Student: A methionine sits on a helix of our target, a HicB-like antitoxin domain-containing protein, with several of the starting nanobody's hydrophobic side chains gathered around it.

The target sequence is MEFTAVYIEVPEGFIAFVEELPGVNTQGETLQEARENLQEATAMVLEANRELAEQSLAGKTVVKEQFVPVP

The starting nanobody is QVQLQQSGGGLVQAGGSLRLSCAASGRISSIYIIGWFRQAPGKEREFVGGIVWEISVTTYADSVRGRFTISRDDAKATVYLQMNSLKPEDTAVYYCATLQRIRFPGIPILRLIWGQGTQVTVSS

Predicted structure:
């Protein structure tokens, strides 16, 4: 599954977000800055979300598998 | 406004330990996540670990899990990266960064703020 970065021009520069990932967003003064910031923001948010999910699994019997959605 | 001031770092022998500090100032209540990144010469910047500020949940990249620990001091608004069992491949400039919740009309947005960076060198 591929993700879609969206950049919206605003008076202060650009707002950036990943369309498929609620809560993954950032901003930049230029398009290039917003693009770069989105990479780091994505890493920070997704890794935090993964850890929060893992903590909810403590003490449970679980099955995990890699998931690649089919178009 | 949130500003990040880093301290710590330096030269250490393989197997040794260092502690990095990232002191936040300004609108601390707006902090969502504080994270650590590192960049070795000629390589892309990589995520090391982070802490979700409000609930103190920490996460780590696989390459440092079990060796690095993130902790915080609420009174000083400071996050620490304790680096143990250091290896030469941990040599990099380390950056703390924060995602700050800021307000735009109608939509909350996350602002990325960087610390100034600090060099960590691990000799063999």
């Amino acid at each position: 599954m591929e993700f879609t970065a969206v950049y919206i021009e605003v008076p202060e520069g650009f707002i950036a977000f990943v369309e498929e990932l609620p809560g993954v967003n950032t901003q930049g003064e230029t398009l290039q800055e917003a693009r770069e910031n989105l990479q780091e923001a994505t890493a920070m948010v997704l890794e935090a979300n993964r850890e929060l999910a893992e903590q909810s699994l403590a003490g449970k019997t679980v099955v995990k598998e890699q998931f690649v959605p089919v178009p | 406004q949130v500003q990040l001031q880093q301290s710590g770092g330096g030269l250490v022998q393989a197997g040794g330990s260092l502690r990095l500090s990232c002191a936040a100032s300004g609108r601390i209540s707006s902090i969502y996540i504080i994270g650590w990144f590192r960049q070795a010469p000629g390589k892309e910047r990589e995520f090391v670990g982070g802490i979700v500020w409000e609930i103190s949940v920490t996460t780590y990249a696989d390459s440092v899990r079990g060796r690095f620990t993130i902790s915080r001091d609420d009174a000083k608004a400071t996050v620490y990266l304790q680096m143990n069992s250091l290896k030469p491949e941990d040599t990099a400039v380390y950056y703390c960064a924060t995602l700050q919740r800021i307000r735009f009309p109608g939509i909350p947005i996350l602002r990325l703020i960087w610390g100034q960076g600090t060099q960590v060198t691990v000799s063999s």

How should I read the site?

Tutor: That is target Met44. The nanobody covers its helix, while the CDR3 loop also reaches the target's neighbouring strands. Numbering runs sequentially along each chain, without an antibody scheme. All structures and binding effects here come from computation rather than measurement. Each step makes swaps in the reference, the best binder so far.

Student: Binder Ala97, in CDR3, only grazes target Met44. Is Ala97Leu positive, negative or null for affinity?

Tutor: Null, the predictions suggest. Leucine reaches Met44 and CDR3 gains contacts elsewhere, but binder Leu110 stops resting against target Asn25. The changes may offset each other, and the reference stays.

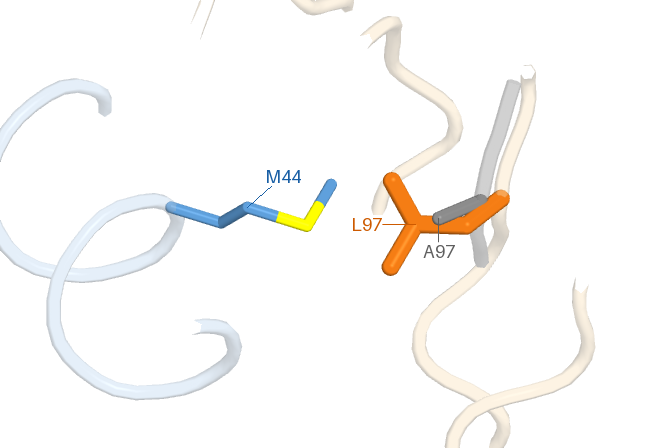
Ala97Leu beside target Met44, with the old side chain gray, the new one orange and target residues blue. The close-ups each come from a single predicted structure, whose polar contacts are dashed; the description keeps to bonds found in a majority of the models.

Student: Binder Thr58, in CDR2, brushes target Glu51. Is Thr58Pro a downgrade?

Tutor: No, essentially a lateral move in the predictions, and not adopted. Proline also just brushes Glu51. Binder Ile33 and Val52 pick up target Ala48, without evident benefit.

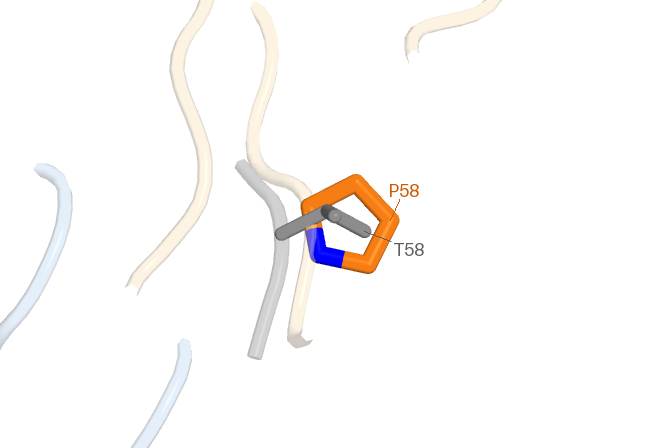
Thr58Pro, with no target residue close enough to be drawn.

Student: Binder Ile33, in CDR1, meets target Met44 and Val45, while Phe104, in CDR3, meets target Ile15. What does Ile33Trp/Phe104Asn do to complex formation?

Tutor: It is predicted to be disfavoured, with no reliable pose. Tryptophan may crowd the helix, or asparagine may give up useful hydrophobic contact, but the two cannot be separated.

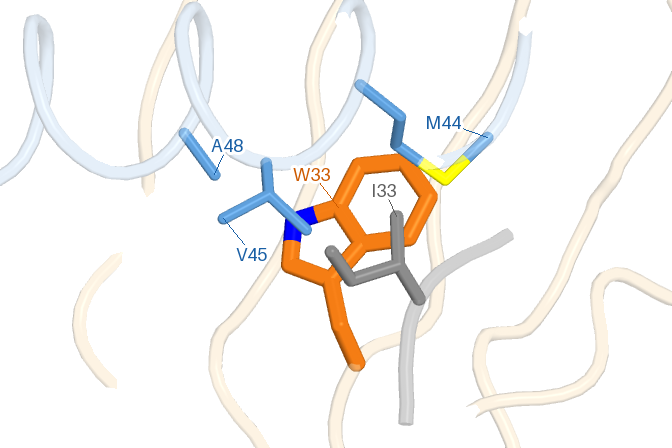
Ile33Trp near target Met44, Val45 and Ala48.

Student: Binder Leu112, in CDR3, rests against target Asn37. Suppose we introduce Leu112Thr?

Tutor: Binding is predicted to weaken, and the pose becomes uncertain. The shorter, more polar threonine may fill leucine's space poorly.

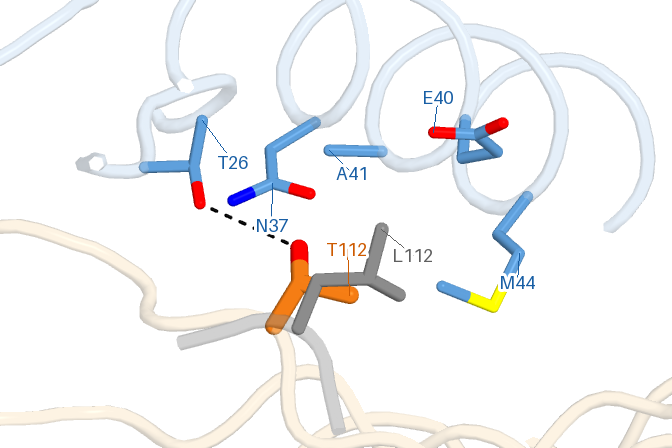
Leu112Thr among target Thr26, Asn37, Glu40, Ala41 and Met44.

Student: At that same contact with Asn37, would Leu112Ile be a step backward?

Tutor: Yes, predicted binding worsens, again without a dependable pose. Isoleucine matches leucine's size and greasiness but branches nearer the backbone, so shape probably matters.

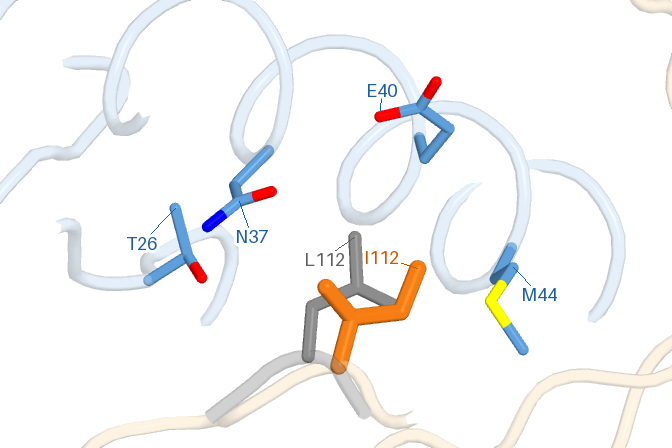
Leu112Ile near target Thr26, Asn37, Glu40 and Met44.

Student: Binder Ile102, in CDR3, lightly touches target Gln27. How would you rate Ile102Leu?

Tutor: Negative for predicted affinity, with no convincing placement on the target. So faint a contact does not explain the result.

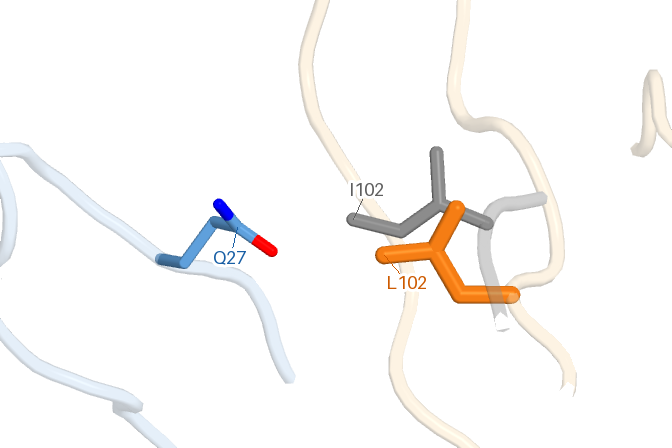
Ile102Leu beside target Gln27.

Student: Binder Thr59, in CDR2, hydrogen-bonds to target Glu47's backbone and touches Glu47 and Glu51. Binder Leu110, in CDR3, lies against target Asn25 and forms backbone hydrogen bonds with it and Thr26. Is Thr59Ile/Leu110Ile a downgrade?

Tutor: Yes, a predicted downgrade, with the pose unresolved. Isoleucine at 110 might disturb the backbone pairing, but either swap could be responsible.

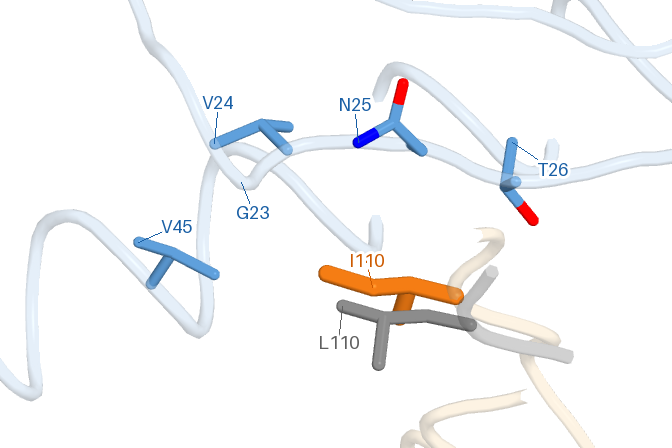
Leu110Ile near target Gly23, Val24, Asn25, Thr26 and Val45.

Student: Take binder Ile102, by target Gln27, and Leu110, along target Asn25 and Thr26. What is the forecast for Ile102Asn/Leu110Tyr?

Tutor: Complex formation is predicted to be disfavoured, and no trustworthy pose emerges. Polarity at 102 or bulk at 110 could unsettle the loop, though neither is isolated.

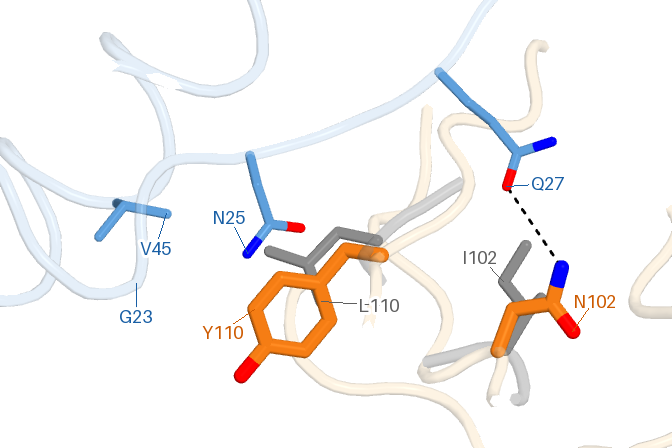
Ile102Asn/Leu110Tyr near target Gly23, Asn25, Gln27 and Val45.

Student: Binder Ile109, in CDR3, sits against target Ile15 and Thr26. What would happen with Ile109Val?

Tutor: Predicted binding improves, making this the new reference. Valine touches target Gln27 instead, and binder Phe104 gains target Val10, Glu12 and Gln27. Removing one carbon may let the loop settle better against the strands.

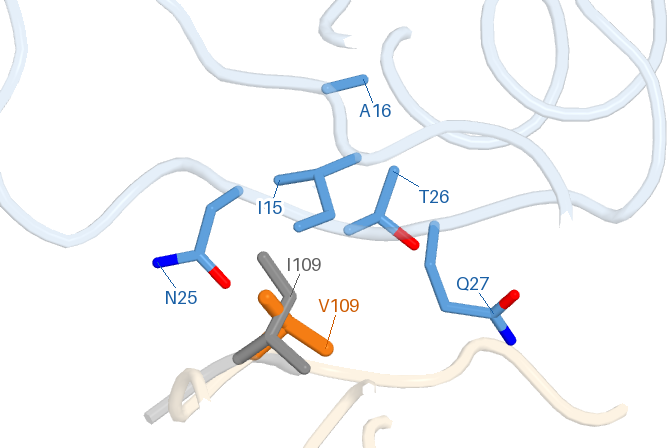
Ile109Val near target Ile15, Ala16, Asn25, Thr26 and Gln27.

Student: Binder Leu112 now touches target Asn37 and Glu40. Would Leu112Tyr set us back?

Tutor: Yes, predicted binding worsens greatly, and no credible pose remains. The ring is probably too bulky. Together with threonine and isoleucine, it suggests a space closely fitted to leucine.

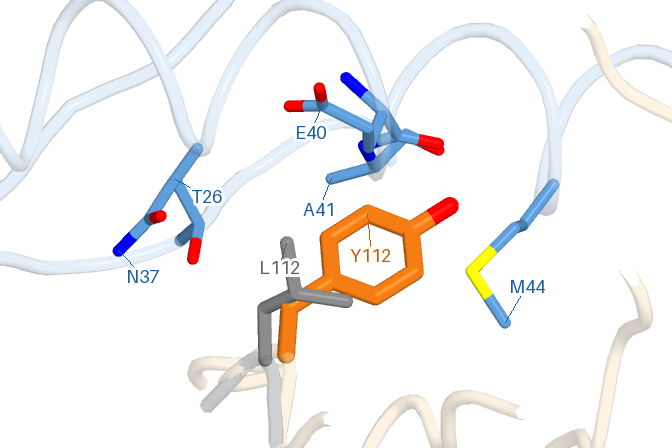
Leu112Tyr, laid onto the earlier design's pose, near target Thr26, Asn37, Glu40, Ala41 and Met44.

Student: Binder Pro105, in CDR3, leans on target Val10. Is Pro105Ala positive, negative or null?

Tutor: Positive, by prediction, and it joins the reference. Alanine still meets Val10, so the contacts do not explain the gain. Perhaps the loop benefits from shedding proline's backbone constraint.

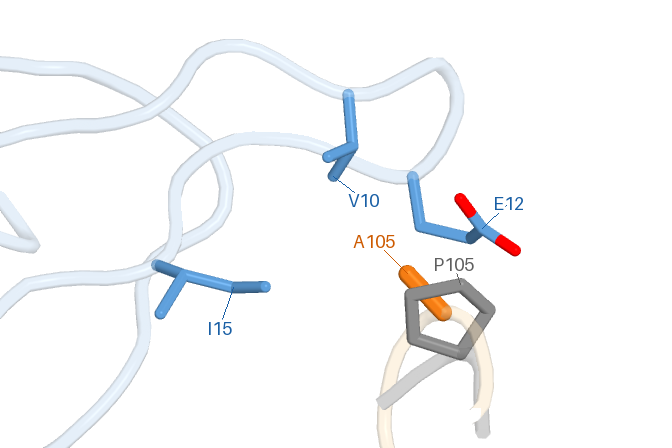
Pro105Ala near target Val10, Glu12 and Ile15.

Student: Binder Tyr32, in CDR1, skims target Val45 and Asn49, and Ile55, in CDR2, skims target Leu52. Should Tyr32Glu/Ile55Gly count as a downgrade?

Tutor: Yes, as modelled. Neither new residue keeps a lasting contact, though binder Val52 gains target Ala48. Lost hydrophobic cover or added negative charge near an acidic helix might hurt, but neither swap can be singled out.

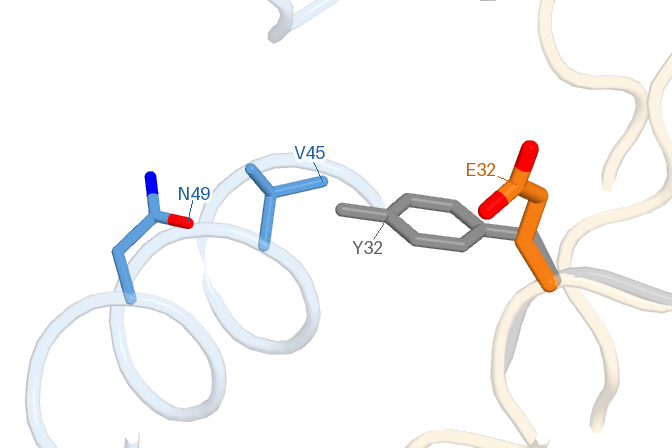
Tyr32Glu near target Val45 and Asn49.

Student: Binder Thr58 still brushes target Glu51, and Thr59 holds target Glu47's backbone while touching Glu47 and Glu51. How does Thr58Pro/Thr59Leu affect complex formation?

Tutor: It is predicted to be favoured, and both swaps enter the reference. Leu59 gives up the hydrogen bond but lies across target Glu47, Ala48 and Glu51, whose carbon atoms can suit a nonpolar neighbour. Binder Arg65 gains a salt bridge with Glu47, binder Phe37 and Val52 reach target Ala43 and Ala48 respectively, and binder Ile33 loses target Val45. Proline alone was neutral earlier, which hints at leucine, but the pair may act together.

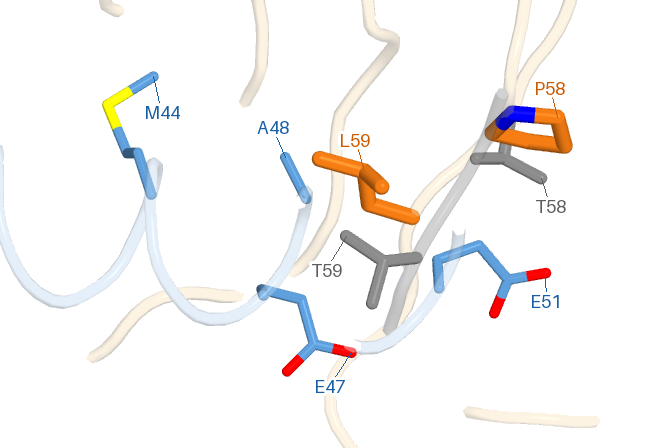
Thr58Pro/Thr59Leu near target Met44, Glu47, Ala48 and Glu51.

Student: Binder Arg103, in CDR3, has no persistent contact with the target. Suppose we introduce Arg103Glu?

Tutor: Little change is predicted, so the reference stands. Glutamate makes no lasting contact either, which is probably why reversing the charge is tolerated.

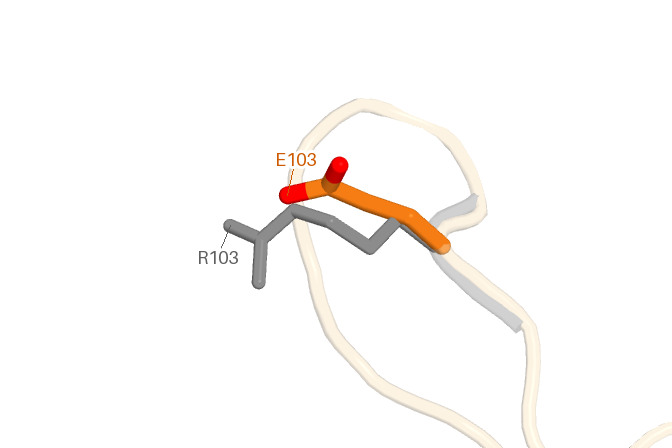
Arg103Glu, with no target residue near enough to be drawn.

Student: Binder Ile34, in CDR1, also lacks a regular target contact. Would Ile34Met be a step backward?

Tutor: No, more like standing still in the predictions, and it is not kept. Methionine stays off the target too. Binder Ile33 gains target Ala48, while binder Arg45 loses its salt bridge with target Glu40, possibly an even trade.

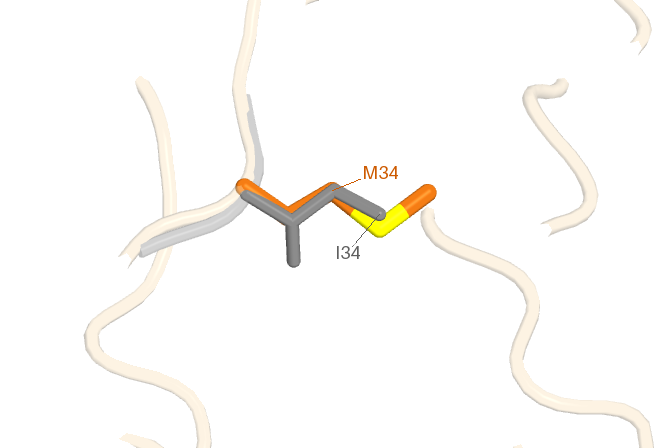
Ile34Met, with no target residue within drawing range.

Student: Binder Leu99, in CDR3, covers target Ala41 and Met44. How does Leu99Gln rate for affinity?

Tutor: Negative, the predictions say. Glutamine touches the same residues, but its polar amide probably suits this greasy patch poorly. Binder Arg65 also ends up near target Arg50, a like charge.

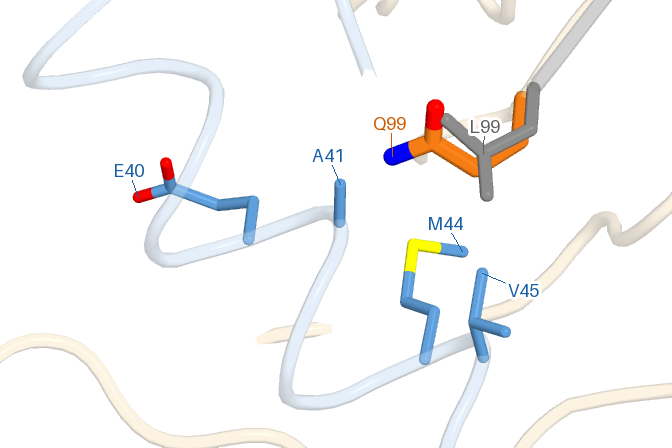
Leu99Gln near target Glu40, Ala41, Met44 and Val45.

Student: Binder Ala105 rests on target Val10. Is Ala105Pro a downgrade?

Tutor: Yes, a computed downgrade, so alanine stays. Proline only grazes target Val10 and Glu12, although binder Val109 gains target Ile15. Both directions of this swap fit the idea that proline restricts the loop unhelpfully.

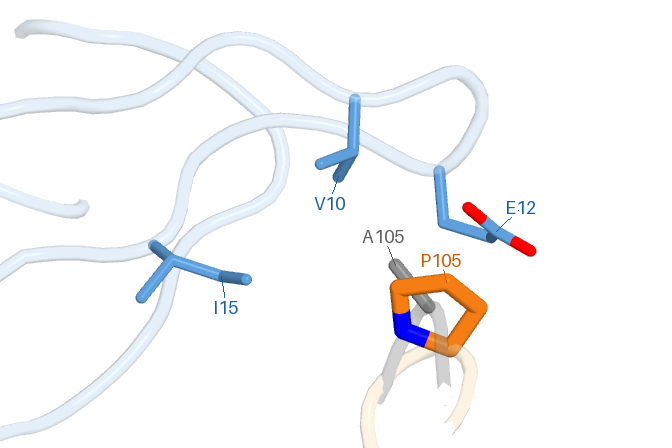
Ala105Pro near target Val10, Glu12 and Ile15.

Student: Binder Phe104 now spans target Val10, Glu12, Gly13, Ile15 and Gln27. What do you expect from Phe104Tyr?

Tutor: Complex formation is predicted to be about unaffected, so phenylalanine remains. Tyrosine keeps most of the packing and hydrogen-bonds to target Gln27 and the backbones of Glu12, Gly13 and Gly28. Those bonds may merely repay the cost of taking its hydroxyl out of water.

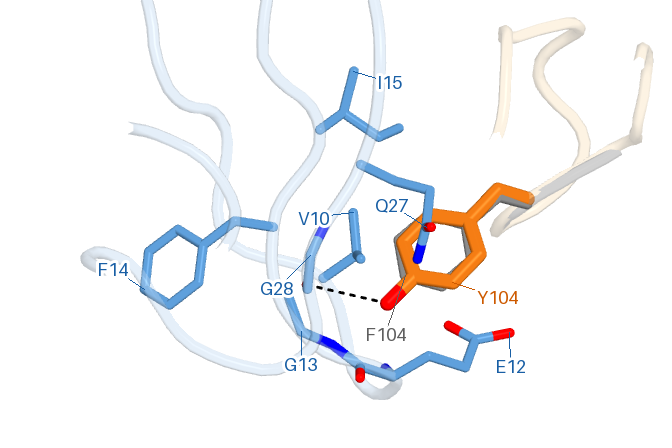
Phe104Tyr among target Val10, Glu12, Gly13, Phe14, Ile15, Gln27 and Gly28.

Student: Which design comes out best overall?

Tutor: The one carrying Thr58Pro/Thr59Leu/Pro105Ala/Ile109Val. It is predicted to bind far better than the start, with moderate confidence in the interface.

Its sequence is QVQLQQSGGGLVQAGGSLRLSCAASGRISSIYIIGWFRQAPGKEREFVGGIVWEISVPLYADSVRGRFTISRDDAKATVYLQMNSLKPEDTAVYYCATLQRIRFAGIPVLRLIWGQGTQVTVSS

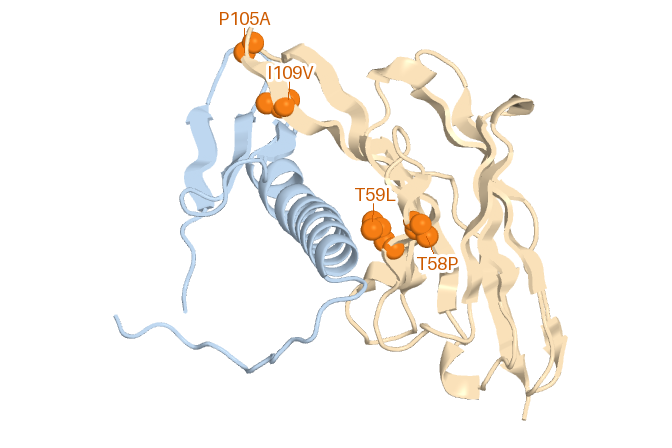
The whole final complex, with the target pale blue, the binder pale orange and side chains that differ from the start as orange spheres.

Student: So what does this target want from a binder?

Tutor: The predictions favor hydrophobic cover around target Met44, supplied by binder Ile33, Phe37, Phe47 and Leu99. Along that helix they favor binder Leu112 against Asn37 and Glu40, and Leu59, paired with Pro58, over Ala48. Binder Arg45 and Arg65 offer positive charges to target Glu40 and Glu47.

On the strand side, they favor an aromatic ring at binder 104, the compact Ala105 and Val109, and Leu110 with its backbone bonded to target Asn25 and Thr26. They argue against polar glutamine at binder 99, proline at 105, and replacing Ile102 or Leu112, even with an isomer. Extra contacts or hydrogen bonds alone do not guarantee better predicted binding.